# Reading a nanobody's interface with a peptidylprolyl isomerase

The target, a peptidylprolyl isomerase: MKLLYLLPFLLSSAVAADLQIETVHAVQCDTTAQAGDLVSVHYSGFLEDGTKFDSSYDRNSPLSFKLGSGQVIKGWDQGIVGMCPGEKRKLTIPPELGYGSRGIGPIPANAVLIFDTELVDIAGLPKDEL

The starting nanobody: QLQLVESGGGLVQAGGSLRLSCTASGSDQYMGWFRQGPGKEREFVASIRTSSGSTYYADSVKGRFTISRDNAKNTLYLQMNSLKSEDTAVYYCAAFRLGVRESAIDHWGKGTRVTVSS

This is the structural model for those sequences.
């Protein structure tokens, strides 16, 4: 225990602030989601211990929002940019890009959040190409 | 539009109890209570997941506060026991989803004031 206090100088704290984006299912498309787009996203949200706290699949209804507008947590506004419809990403979101030092619902203070996301649609895209 | 109306606030002595009510015209994935104390940011207090009835509490109120919901009346309750001076705040009812920023939650009540005196 005391040894951990003797190593506070490591720069590991800067790494903890990073959004991590992992492509789970890649899709090629001509037009990707960009800031300002109205997007529809399916998701499942987990705490670091694997506890699922939410899923749009359980409601059979994706969440629609204007990407990059602050309607969703910062980790989503950053992590969904560039997705093709049908693409799946796993987002590991540090607290400052999530709900920060405050908890909400099942999410405790200073929580790292893990989201499995699927871009379902970008409003206004021609759908016959997919 | 979803409408939320809180009631039941008031002045209460430390150690006392108070029950807040929120009448809602609808619901969302979570229904819950938030509070804003003097000079503080609004903070989460308690919520219910509407699909399962699972309840969640901030550490500061766990064991003292109980959230419940009457689905037939679309009414959310917060039973507050063993009140402390730090529970003094305006209490807000909200309907929300996770993934959405607290600042982007657009369905709040106007709040009901709770003052805990020593």
């Amino acid at each position: 225990m005391k040894l951990l206090y003797l190593l506070p100088f490591l720069l590991s704290s800067a790494v903890a602030a990073d959004l991590q984006i992992e492509t789970v299912h890649a899709v090629q498309c001509d037009t990707t989601a960009q800031a300002g787009d109205l997007v529809s996203v399916h998701y499942s949200g987990f705490l670091e211990d694997g506890t699922k706290f939410d899923s749009s699949y359980d409601r059979n209804s994706p969440l629609s929002f204007k990407l990059g507008s602050g309607q969703v947590i910062k980790g989503w506004d950053q992590g969904i940019v560039g997705m093709c419809p049908g693409e799946k990403r796993k987002l590991t979101i540090p607290p400052e890009l999530g709900y920060g030092s405050r908890g909400i619902g099942p999410i405790p203070a200073n929580a790292v959040l893990i989201f499995d996301t699927e871009l379902v649609d970008i409003a206004g895209l021609p759908k016959d190409e997919l | 539009q979803l409408q939320l109306v809180e009631s039941g606030g008031g002045l209460v002595q430390a150690g006392g109890s108070l029950r807040l009510s929120c009448t809602a015209s609808g619901s969302d994935q979570y229904m819950g209570w938030f509070r804003q104390g003097p000079g503080k940011e609004r903070e989460f207090v308690a919520s219910i997941r509407t699909s399962s009835g699972s309840t969640y509490y901030a550490d500061s109120v766990k064991g003292r506060f109980t959230i419940s919901r009457d689905n037939a009346k679309n009414t959310l309750y917060l039973q507050m026991n063993s009140l402390k001076s730090e529970d003094t705040a305006v209490y807000y009812c909200a309907a929300f989803r996770l993934g959405v920023r607290e600042s982007a939650i657009d369905h709040w009540g106007k709040g009901t004031r709770v003052t805990v005196s020593s």

The target's site has a hydrophobic pocket around Tyr43, Ile73, Trp76, Tyr99 and Phe115, bordered by a stretch from Gly70 to Asp77 and a loop from Arg102 to Ile107. Numbering is sequential along each chain, with no antibody scheme. Every structure and outcome here comes from prediction, and nothing has been measured.

## Y56I

Can isoleucine replace binder Tyr56? Y56I is far inferior to the starting design by the score. The tyrosine rests against target Gly105 and Pro106, but the variant cannot be placed reliably, so its contacts offer no explanation.

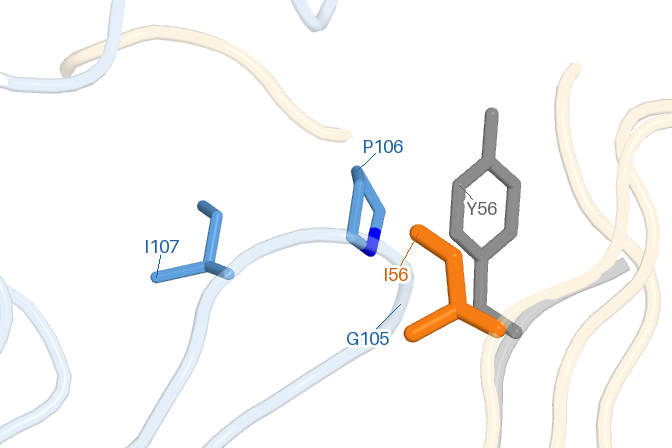
Y56I overlaid on the earlier pose near target Gly105, Pro106 and Ile107, with the old side chain gray, the new orange and the target blue. These views use one predicted model apiece and draw its polar contacts as dashes; only those that persist from model to model count as bonds in the text.

## V100Y and E102F

What do two new aromatic rings bring? With V100Y and E102F, the design is predicted to bind much more tightly and becomes the running best.

Binder Tyr100 keeps valine's backbone hydrogen bond to target Tyr99, while adding packing against target Leu63 and Val72 and a hydrogen bond to the Ser64 backbone. Binder Phe102 trades a salt bridge with target Arg102 for packing against that arginine and Ile104. Between them, binder Arg101 gains a salt bridge to target Asp77. Burying more surface may help, but neither change can be credited alone.

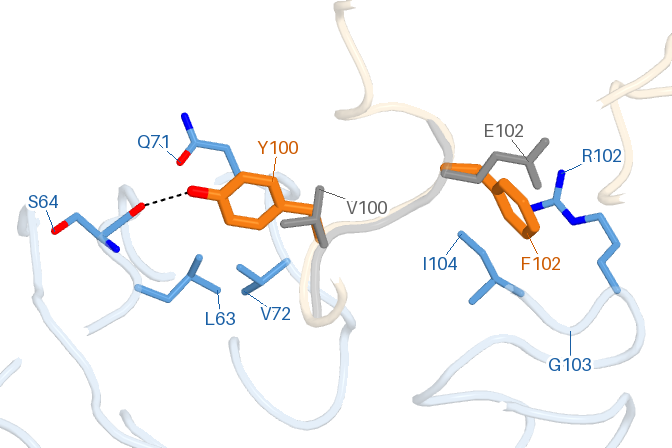
V100Y and E102F with target Leu63, Ser64, Val72, Arg102 and Ile104.

## F96V

Is valine enough at binder position 96? F96V underperforms badly in silico. Both side chains touch target Ile104, but binder Phe34 loses that contact, and polar links from binder Arg49 and Arg101 disappear. The ring may brace the surrounding interface.

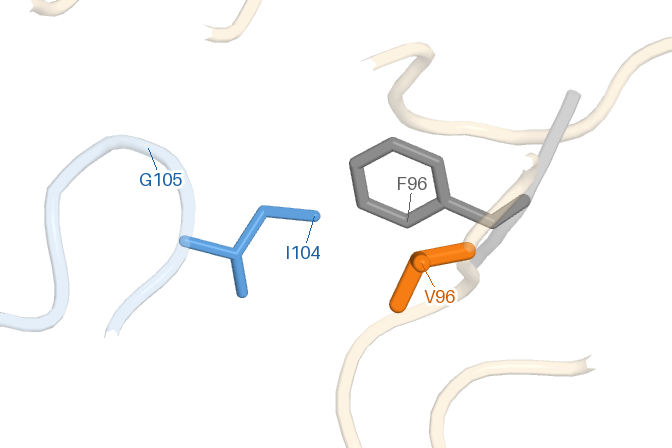
F96V beside target Ile104 and Gly105.

## G99V

Is there room for a side chain at binder Gly99? G99V outperforms the running best in silico and is carried forward. The backbone hydrogen bonds to target Ile73 and Tyr99 remain, and valine now meets target Tyr43, Ile73, Trp76 and Phe115. It probably fills hydrophobic space that glycine leaves empty.

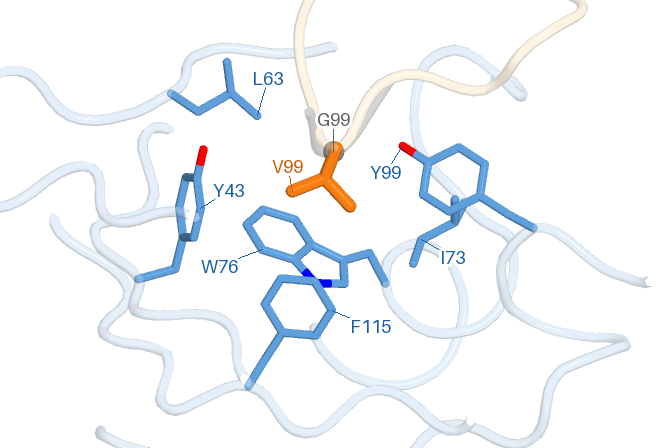
G99V among target Tyr43, Ile73, Trp76 and Phe115.

## Y56V

How does valine fare in place of binder Tyr56? Predicted binding is weaker with Y56V. Valine reaches target Gly105 but not Pro106, and losing the packing of ring against proline may be the cost.

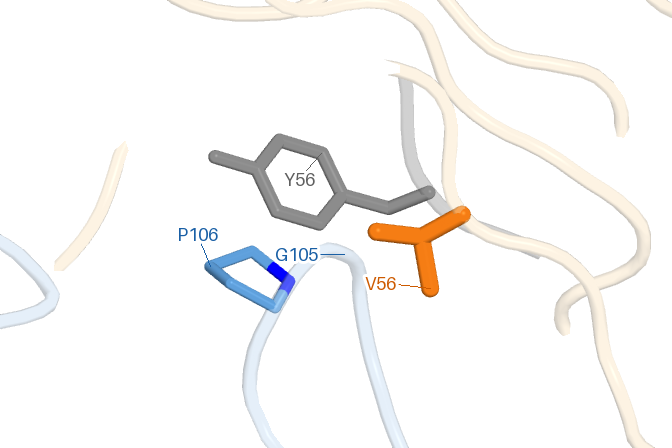
Y56V beside target Gly105 and Pro106.

## L98P

What if binder Leu98 becomes proline? By the score, L98P is far inferior. Proline still touches target Phe53 and Pro106, but gives up packing with target Tyr99 and Ile107 and a backbone hydrogen bond to Tyr43. Despite a new bond to target Tyr99, its rigid ring and missing amide hydrogen may unsettle the loop, since binder Val99 also loses pocket contacts.

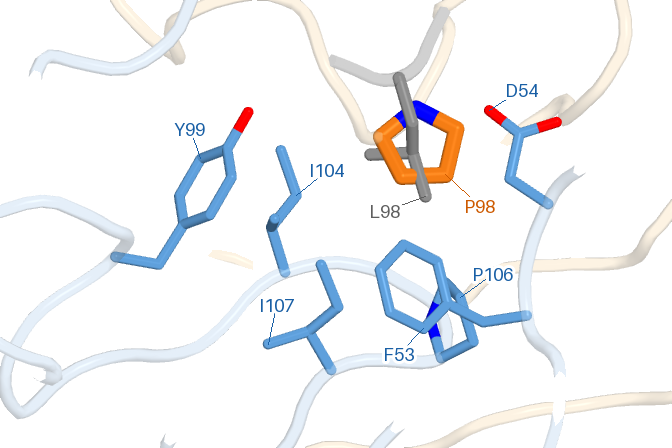
L98P with target Phe53, Asp54, Tyr99, Pro106 and Ile107.

## A104S

Does adding a hydroxyl to binder Ala104 matter? A104S performs about the same in silico, so alanine stays. Serine keeps the contact with target Gln71 and adds hydrogen bonds to the Gly70 and Gln71 backbones, perhaps merely replacing bonds to water.

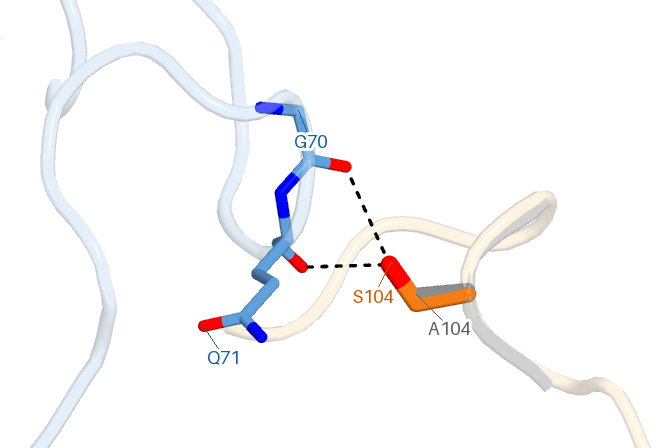
A104S beside target Gly70 and Gln71.

## R101Y

Would tyrosine suit binder position 101? R101Y is predicted to bind far more weakly. Arginine lies along target Gly70, Val72 and Ile73, hydrogen-bonds to the Val72 backbone and pairs with Asp77. Tyrosine retains only the backbone bond to target Gln71, suggesting that this surface favors a long, flexible, positive side chain.

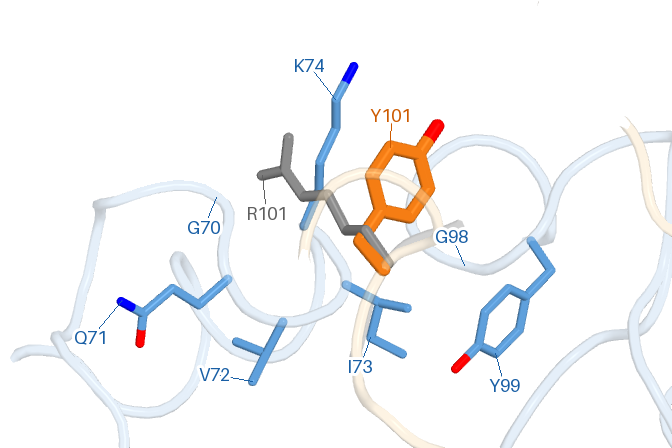
R101Y along target Gly70 to Lys74.

## Y100F

What happens when binder Tyr100 loses its hydroxyl? Y100F is roughly level by the score, and tyrosine is retained. The bond to the target Ser64 backbone goes, while packing with Leu63 and Val72 persists, so the hydroxyl appears dispensable.

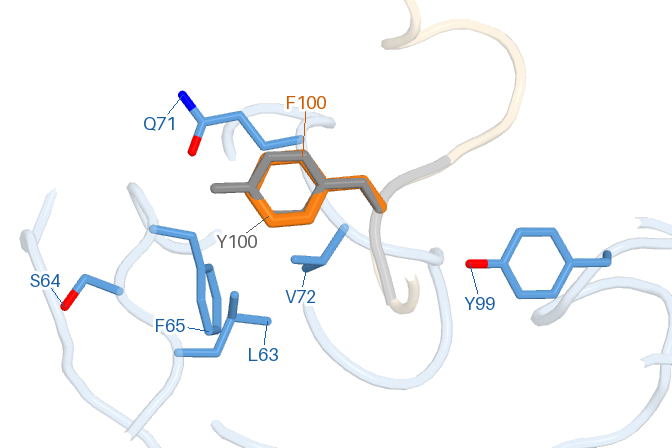
Y100F with target Leu63, Ser64 and Val72.

## Y56T

How does threonine compare with binder Tyr56? Y56T leaves predicted binding about unchanged and is not adopted. Like tyrosine, and unlike valine, it touches both target Gly105 and Pro106. Covering both may matter more than having a ring, though isoleucine's result in the starting design remains unexplained.

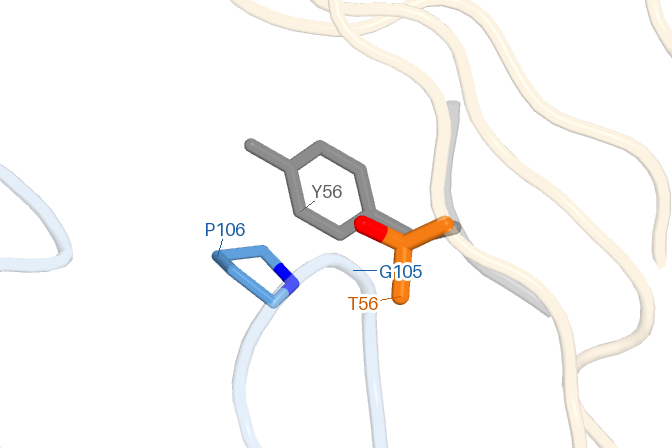
Y56T beside target Gly105 and Pro106.

## R101G

What follows from removing the side chain of binder Arg101? R101G greatly underperforms in silico. Glycine only grazes target Gln71, Val72 and Ile73, without arginine's hydrogen bonds or its salt bridge to Asp77. As in the tyrosine step, an anchor beside the pocket seems to be lost.

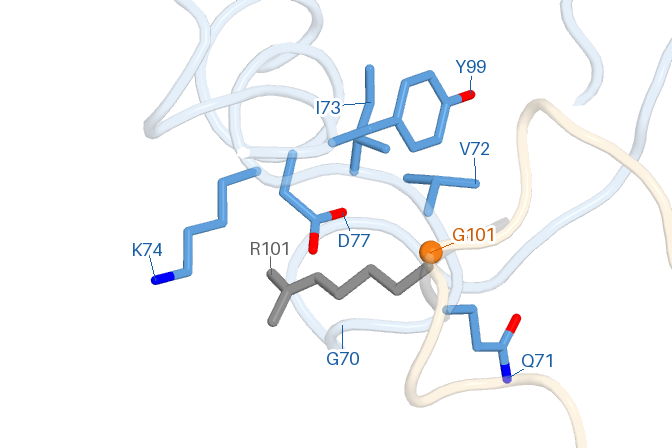
R101G with target Gly70 to Lys74 and Asp77.

## R97Y

Binder Arg97 sits near the like-charged target Arg59, so how does a neutral ring do? R97Y is markedly inferior by the score. Tyrosine settles against target Arg59 and Leu63, but binder Leu98 loses contacts with target Tyr43 and Tyr99, and binder Val99 stops packing against target Ile73. The local gain may displace the pocket-filling residues.

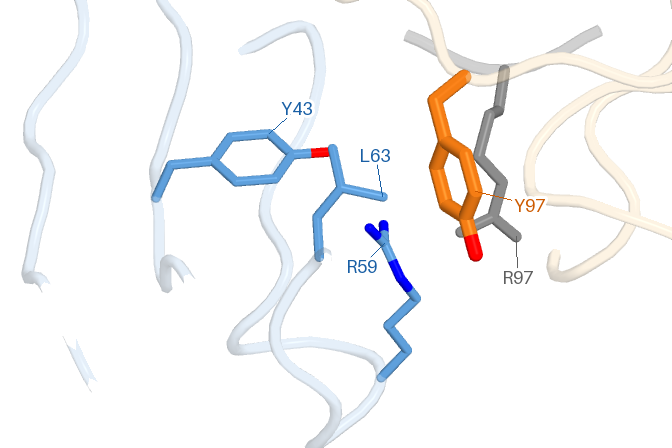
R97Y with target Tyr43, Arg59 and Leu63.

## V99L

Does the pocket prefer something larger than binder Val99? Modelled binding is much weaker with V99L. Leucine keeps valine's contacts and adds target Leu63, so its own contacts do not explain the drop. Its bulk may shift the loop, as binder Leu98 loses links to target Tyr43 and Tyr99, and binder Ala104 leaves target Gln71.

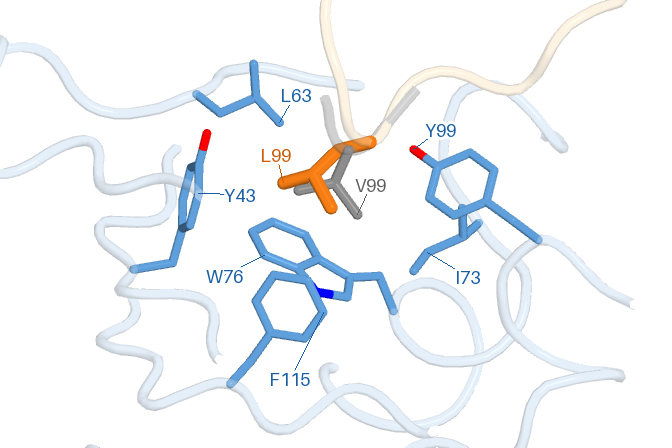
V99L among target Tyr43, Leu63, Ile73, Trp76 and Phe115.

## F102K

Can lysine stand in for binder Phe102? F102K underperforms by a wide margin in silico. In the running best, phenylalanine only brushes target Tyr99, Arg102 and Ile104, and lysine finds no lasting partner. Such light contacts explain little, though a positive charge may be unwelcome near target Arg102.

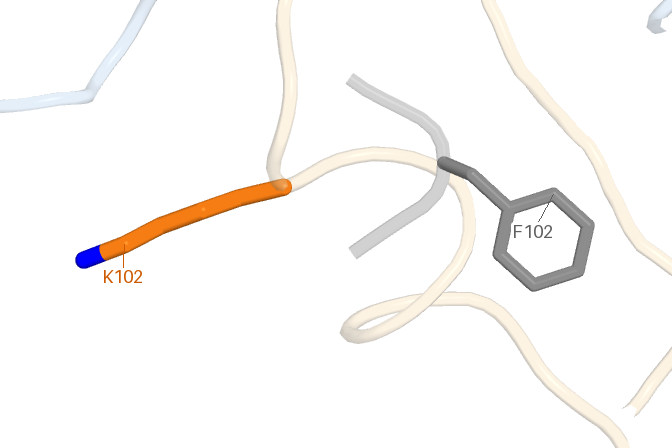
F102K with the earlier binder overlaid on the new pose and no target residue near enough to draw.

## F96V and R101E

How do valine at binder position 96 and glutamate at 101 combine? Together, F96V and R101E are far inferior by the score. Valine still touches target Ile104, while glutamate stays against target Val72 and Ile73 but cannot pair with Asp77. Charge reversal plausibly hurts, but F96V alone also underperforms in an earlier design, so the blame cannot be divided.

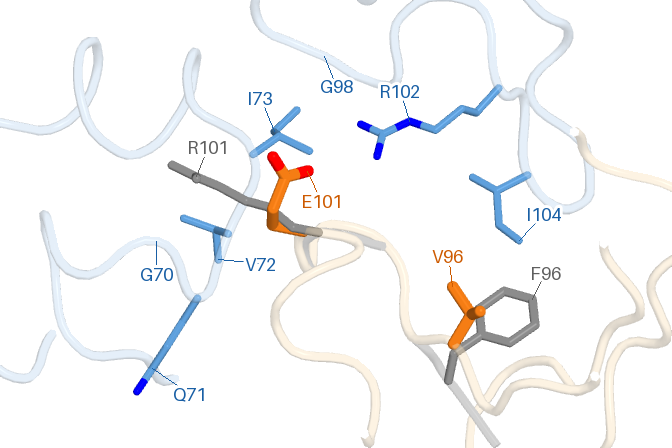
F96V and R101E with target Gly70 to Ile73, Arg102 and Ile104.

## Y30F

What does removing the hydroxyl from binder Tyr30 do? Y30F is superior by the score and becomes the running best. Either ring lies against target Pro106, and the gains appear elsewhere: binder Leu98 meets target Asp54, binder Val99 reaches target Leu63, and binder Arg101 hydrogen-bonds to the target Gly70 backbone. A subtle reseating may be responsible.

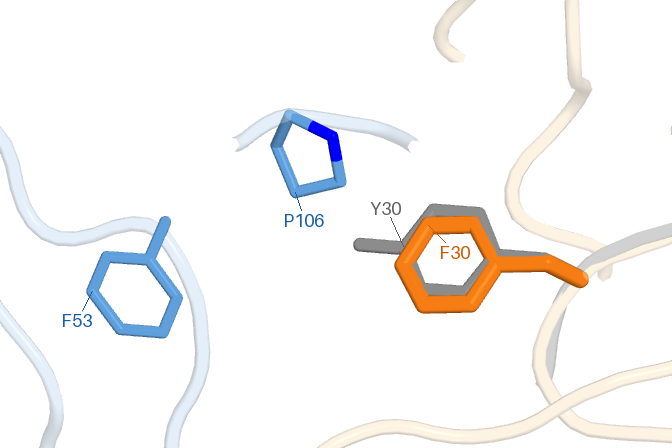
Y30F beside target Phe53 and Pro106.

## What this target wants

The overall best carries Y30F, G99V, V100Y and E102F. It is predicted to bind far more tightly than the start, with a confidently modelled interface.

Its sequence: QLQLVESGGGLVQAGGSLRLSCTASGSDQFMGWFRQGPGKEREFVASIRTSSGSTYYADSVKGRFTISRDNAKNTLYLQMNSLKSEDTAVYYCAAFRLVYRFSAIDHWGKGTRVTVSS

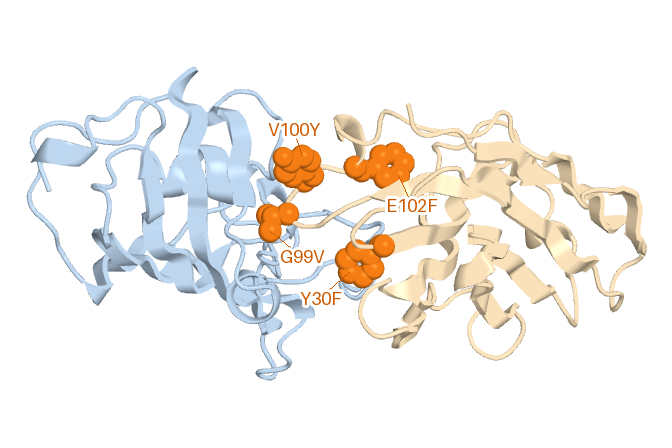
The final complex, with the target pale blue, the binder pale orange and the changed side chains as orange spheres.

The predictions favor an interface built on binder positions 98 to 101. They prefer leucine at 98 against target Phe53 and Pro106, compact valine at 99 in the pocket, an aromatic ring at 100 over target Leu63 and Val72, and arginine at 101 reaching target Asp77.

Around that core, they favor phenylalanine at binder positions 30, 96 and 102, and tyrosine or threonine at 56, all near the target's Arg102 to Ile107 loop.

They disfavor a binder with isoleucine or valine at 56, valine at 96, tyrosine at 97, proline at 98, leucine at 99 or lysine at 102, along with every replacement tried for Arg101. Extra contacts appear to be worth little if they disturb how the core sits in the pocket.